# Mutating a minibinder against a Vibrio diphosphokinase

The target is 2-amino-4-hydroxy-6-hydroxymethyldihydropteridine diphosphokinase from Vibrio.

Target sequence: MITTYIGVGTNVEREQHVLAAYQELQRLGENLLVSPIYECEPIGFSSKNFYNFVVAMRTELSLEELSHQLREIEFKWGREENAQKYQDRTLDLDIVLFGERVSKKKPELPRSDIYKYPFVTKPLYDLEPQLVIPGDGRTVADIWHAMQPVDSLKPVSFHF

Starting binder: MKKQTIIFSSDMSEAERIELMIQYQRAVNAEESGDVTERAIIYQKQFNKLLSEYEKQGKIEIIR

Every structure and outcome here is a computed prediction, with nothing measured in the lab.

## 1. I6W and S9F

Binder Ile6, in the first strand, pairs its backbone with target Leu32 and Val34 and rests on Leu33, while binder Ser9, in a loop, grazes target Pro36. What do two aromatics, I6W and S9F, do here?

Result: The variant scores far below the starting design, which remains the incumbent. Trp6 keeps the old contacts and Phe9 reaches target His159, but binder Glu61 loses target His159 and Phe160. Added bulk may be responsible, though neither mutation is isolated.

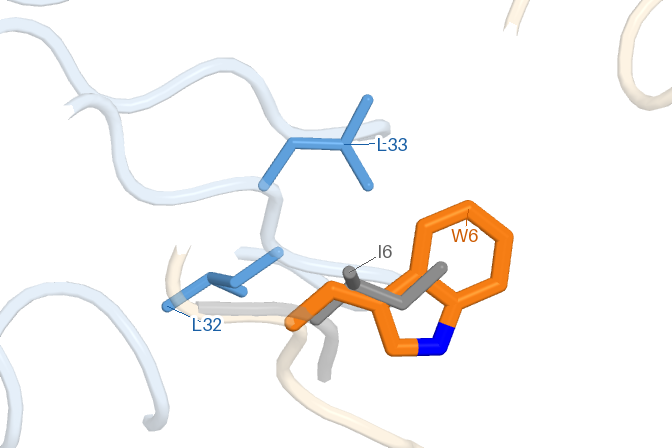
I6W beside target Leu32 and Leu33, with the old side chain gray, the new one orange and target residues blue. The close-ups each come from a single predicted structure, whose polar contacts are dashed; the text goes by what most predictions agree on, which may be fewer bonds.

## 2. T5I

On the same strand, binder Thr5 lies against target Tyr22 and Leu32. What happens when T5I keeps the branching but removes the hydroxyl?

Result: It scores above the incumbent and is carried forward. Ile5 contacts target Gln26 and Leu32. Binder Lys3 gains a backbone hydrogen bond to Gln26 and binder Ile7 meets target Tyr22, although binder Arg17 loses its salt bridge to target Asp126. A nonpolar side chain probably suits the surface around Leu32.

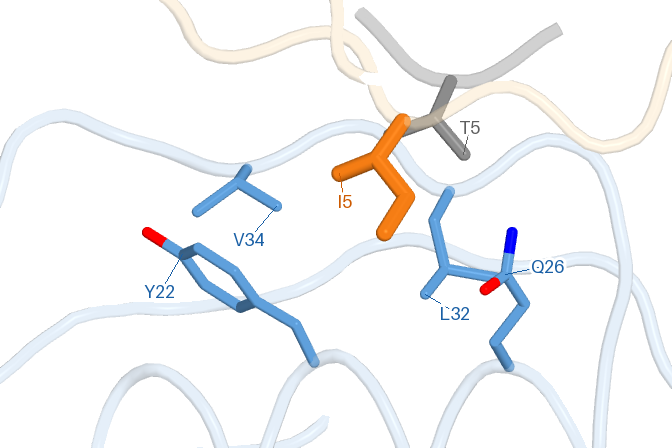
T5I with target Tyr22, Gln26, Leu32 and Val34.

## 3. I7S

Binder strand residue Ile7 now sits against target Tyr22 and Val34. How does the small, polar replacement I7S fare?

Result: Its score falls far below the incumbent's. Ser7 has no stable target contact, and hydrogen bonds to target Gln26 and Asp126 disappear elsewhere. The isoleucine seems to anchor the strand.

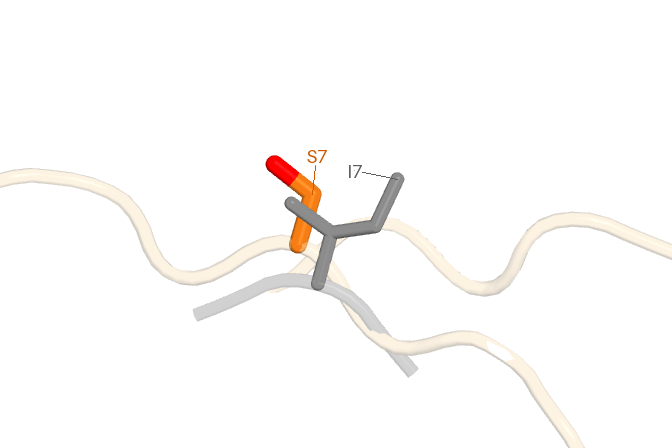
I7S, with the old binder laid onto the new pose and no target residue near enough to draw.

## 4. F8Y and R17H

Binder Phe8 pairs its backbone with target Val34 and touches Pro36 and Leu127. In the binder's first helix, Arg17 leans on target Asp126 and hydrogen-bonds to its backbone. What follows from F8Y with R17H?

Result: The pair scores far below the incumbent. Both residues keep those contacts, and Tyr8 adds target Leu33 and Ser35, so the contacts do not explain the drop.

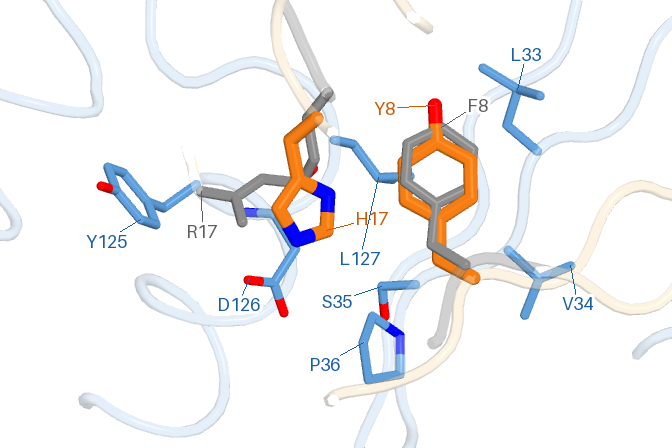
F8Y and R17H with target Leu33 to Pro36 and Tyr125 to Leu127.

## 5. K3L

Lys3, in the binder's opening loop, makes a backbone hydrogen bond to target Gln26. Does changing its side chain with K3L matter?

Result: Yes, the variant scores below the incumbent. Leu3 only brushes Gln26. A hydrophobic side chain may favor a loop position that cannot make the bond.

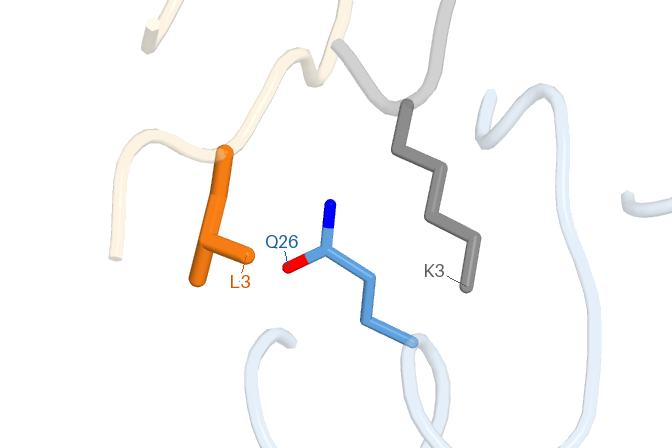
K3L near target Gln26, with the old binder laid onto the new pose.

## 6. I5Y and Y24W

Binder Ile5 touches target Gln26 and Leu32, and binder helix residue Tyr24 covers target Asn31 and Leu33. What comes of enlarging both with I5Y and Y24W?

Result: This variant scores far below the incumbent, and the binder cannot be placed with confidence. Crowding at either position is plausible, but there are no reliable contacts to check.

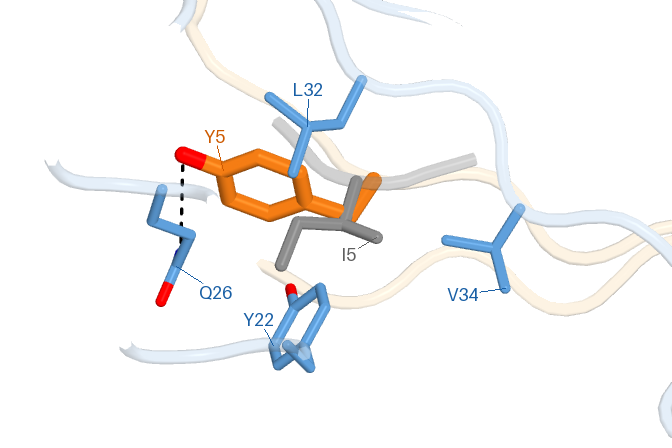
I5Y with target Tyr22, Gln26, Leu32 and Val34.

## 7. K2L and E14F

Binder loop residue Lys2 skims target Asn31, while binder Glu14, in the helix, meets target Tyr125 and Pro129. What if K2L and E14F trade both charges for hydrophobic groups?

Result: The score lands far below the incumbent's. No dependable binding arrangement emerges, and this pair alone cannot show which mutation is responsible.

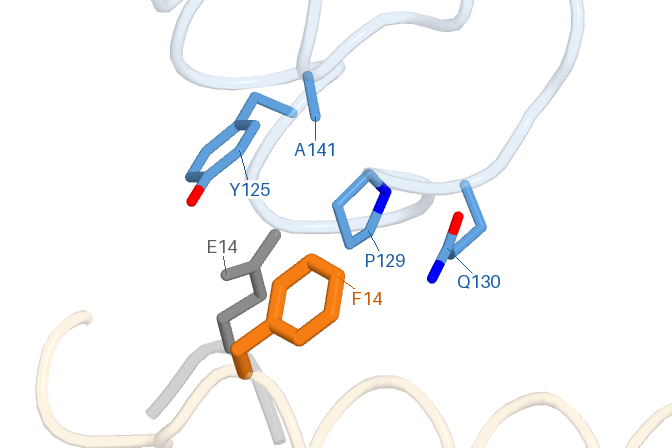
E14F with target Tyr125, Pro129, Gln130 and Ala141.

## 8. M1W and K3S

At the binder's tip, Met1 touches target Asn31, near the backbone bond from binder Lys3 to target Gln26. How do M1W and K3S compare?

Result: They score about level with the incumbent and are not kept. Trp1 makes a backbone hydrogen bond to Asn31, and Ser3 preserves the one to Gln26. Lysine's charge appears dispensable, at least alongside Trp1.

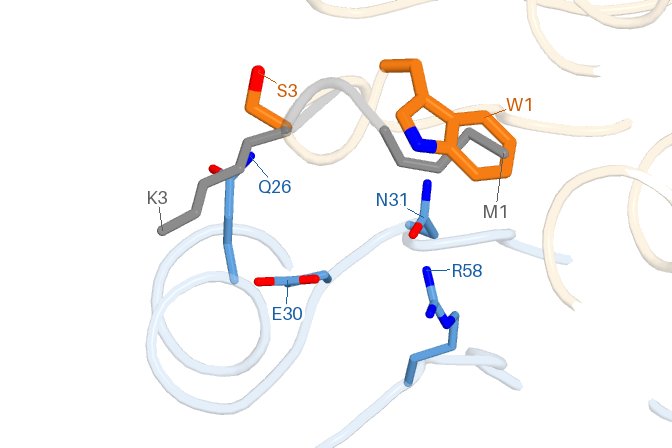
M1W and K3S with target Gln26, Glu30, Asn31 and Arg58.

## 9. F8V and E14I

The ring of binder Phe8 contacts target Pro36 and Leu127, and binder Glu14 contacts target Tyr125 and Pro129. Where do two branched aliphatic replacements, F8V and E14I, leave the design?

Result: It scores below the incumbent. Val8 keeps the backbone pairing and touches target Leu33 and Pro36 but not Leu127, while Ile14 retains only Tyr125. Binder Tyr24 also leaves Leu33. Lost packing could contribute at any of these sites.

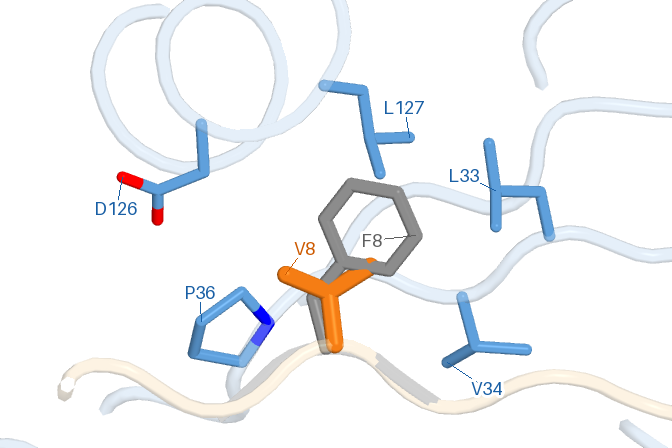
F8V with target Leu33, Val34, Pro36, Asp126 and Leu127.

## 10. Y24R

Binder Tyr24 lies over target Asn31 and Leu33. What does Y24R do by exchanging that ring for a flexible, charged chain?

Result: Arginine scores below the incumbent's tyrosine. It keeps both contacts and hydrogen-bonds to the Asn31 backbone, but the binder loses contacts elsewhere with target Arg58, Tyr125 and His159. The ring may help seat the helix.

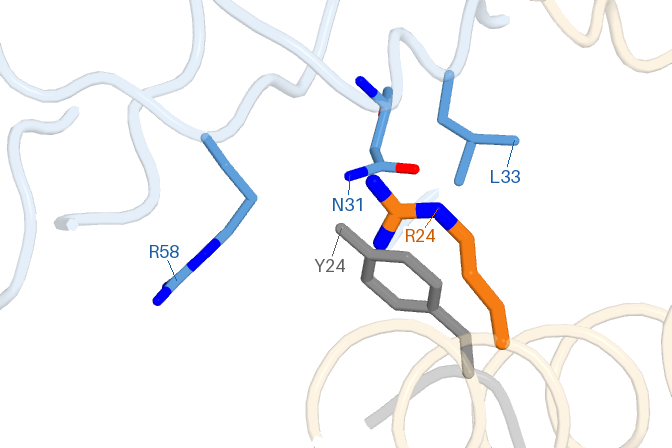
Y24R with target Asn31, Leu33 and Arg58.

## 11. I7A

Return to binder Ile7 and its target partners, Tyr22 and Val34. What happens with I7A, which is small but still nonpolar?

Result: Like serine, alanine scores far below the incumbent. Ala7 touches only target Phe160, and binder Lys3 loses its bond to target Gln26. Together the two variants suggest that this position needs hydrophobic bulk.

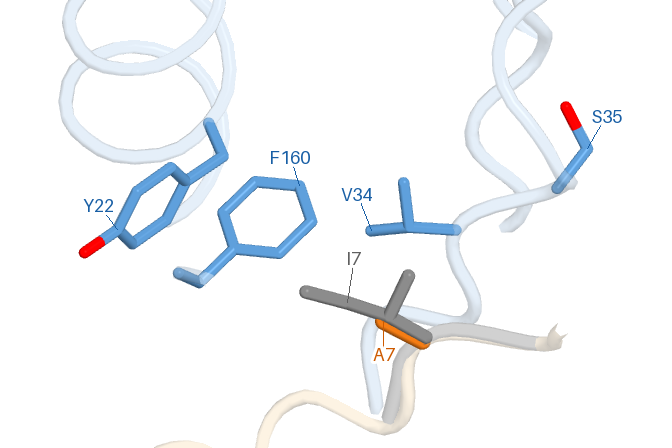
I7A with target Tyr22, Val34, Ser35 and Phe160.

## 12. E14I

Binder Glu14, next to target Tyr125 and Pro129, has so far changed only alongside other residues. What does E14I do alone?

Result: It scores far below the incumbent. The binder shifts, Ile14 makes no lasting target contact, and binder Arg17 loses its hydrogen bond to target Asp126. Branching near the backbone may disturb the helix, or the polar group may be missed. Why the drop is milder with F8V is unclear.

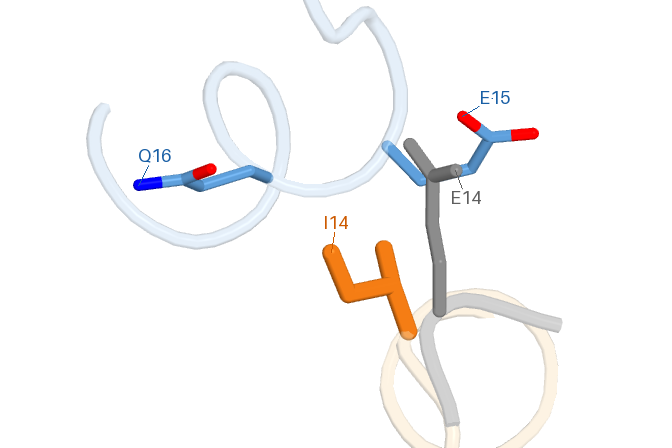
E14I near target Glu15 and Gln16, with the old binder laid onto the new pose.

## 13. I6F and V28Y

Binder Ile6 runs along target Leu32 to Val34, and binder helix residue Val28 touches target Arg58. How are the aromatic rings of I6F and V28Y received?

Result: The variant scores far below the incumbent, with no trustworthy placement on the target. This echoes I6W and hints at limited room at position 6, although both variants carry a second mutation.

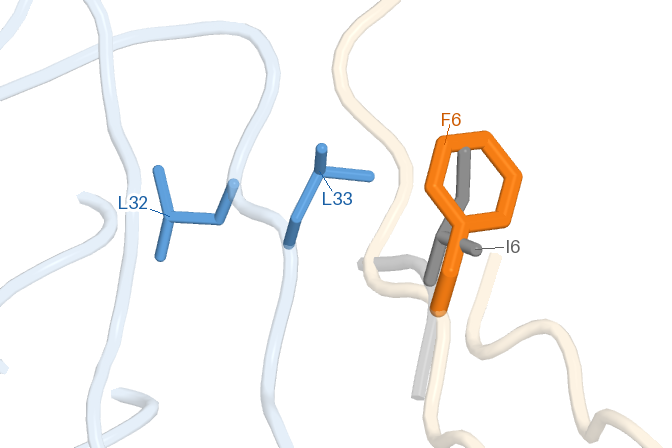
I6F with target Leu32 and Leu33.

## 14. K3I

Consider again binder Lys3 and its backbone bond to target Gln26. Where does K3I score?

Result: Far below the incumbent. Ile3 hardly reaches Gln26, and binder Ser10 and Ile18 lose target Pro36 and Gln130, respectively. Lysine and serine keep the bond while leucine and isoleucine do not, suggesting that this loop position prefers a polar residue.

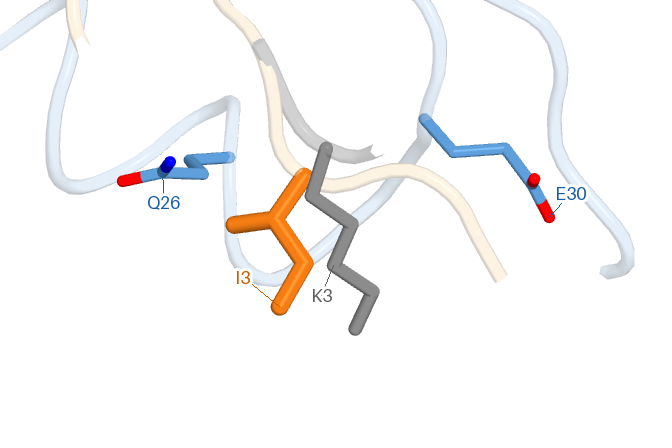
K3I with target Gln26 and Glu30.

## 15. K2H

Next door, binder Lys2 has only glancing contact with target Asn31. What difference does K2H make?

Result: The score is roughly even with that of the incumbent, which stays. His2 rests against Asn31 and forms a backbone-to-backbone hydrogen bond with it. Extra contact so near a probably flexible chain end may count for little.

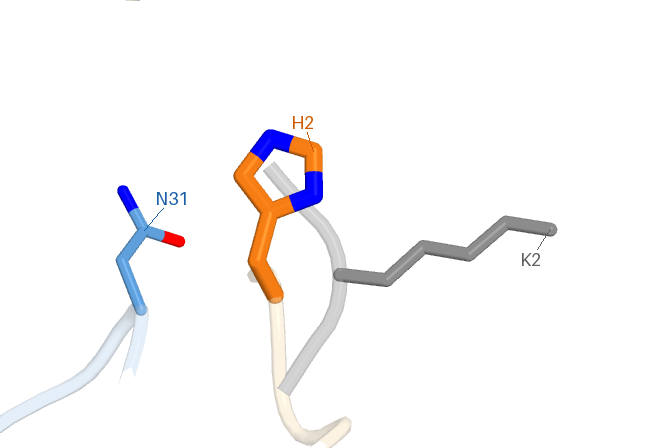
K2H beside target Asn31.

## 16. E14L

Leucine generally suits a helix better than isoleucine does. How does E14L fare where binder Glu14 meets target Tyr125 and Pro129?

Result: It too scores far below the incumbent, although Leu14 keeps both contacts. Neither branching nor lost packing can therefore explain every drop here. All the replacements remove the carboxylate, which may be what suits this spot beside the Tyr125 hydroxyl.

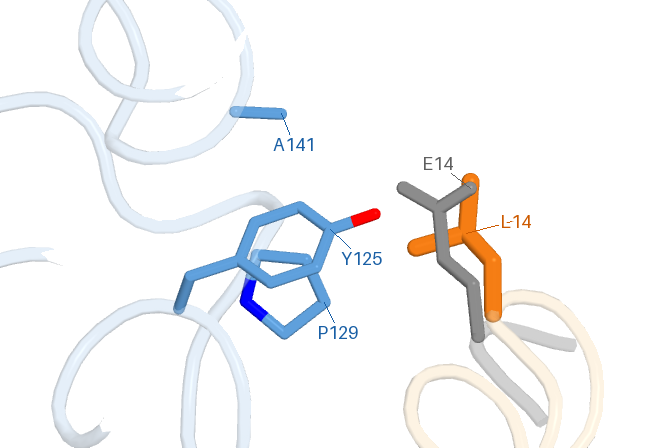
E14L with target Tyr125, Pro129 and Ala141.

## 17. I6V and F8L

Binder Ile6 and Phe8 both pair with the target backbone, the former also touching target Leu33 and the latter target Pro36 and Leu127. What happens when I6V and F8L trim both side chains?

Result: The variant scores above the incumbent and replaces it. Val6 keeps the old contacts, while Leu8 retains only the backbone bond to target Val34. In the binder helix, Tyr24 gains a hydrogen bond to the backbone of target Asn31, Val28 meets that same residue, and Glu32 reaches target Met1. Smaller strand residues may let the helix settle closer, but neither mutation can be credited alone.

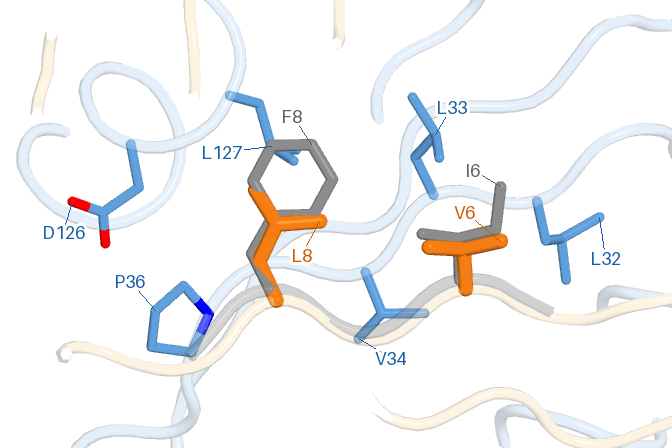
I6V and F8L with target Leu32, Leu33, Val34, Pro36, Asp126 and Leu127.

## What this target wants

The best design carries T5I, I6V and F8L. It scores far above the start, and its interface is confidently predicted.

Final binder: MKKQIVILSSDMSEAERIELMIQYQRAVNAEESGDVTERAIIYQKQFNKLLSEYEKQGKIEIIR

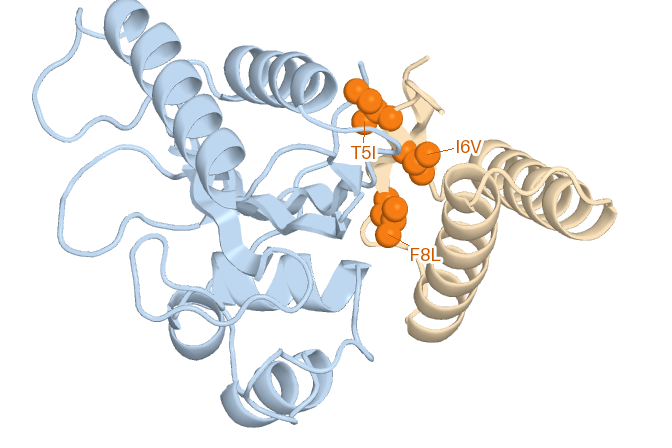
The final complex, with the target pale blue, the binder pale orange and the side chains changed by T5I, I6V and F8L as orange spheres.

The predictions favor a binder strand that pairs its backbone with target Leu32 and Val34 and carries medium-sized aliphatic side chains. Binder Ile5 fits against target Gln26 and Leu32, and binder Ile7 against target Tyr22, Val34 and Phe160, with Val6 and Leu8 favored as a pair. Just before the strand, a polar residue at position 3 goes with keeping the backbone bond to target Gln26.

On the binder helix, they favor Glu14, which hydrogen-bonds to target Tyr125 in the final model, and Tyr24 over target Asn31 and Leu33. Binder Arg17 bonds to the backbone of target Asp126, though it is never changed alone.

The predictions argue against shrinking position 7, making position 3 or 14 hydrophobic, and putting arginine at 24. Aromatics at 5 and 6 and tyrosine at 8 also look unfavorable, on the weaker evidence of paired mutations. Added contacts alone do not reliably improve predicted binding.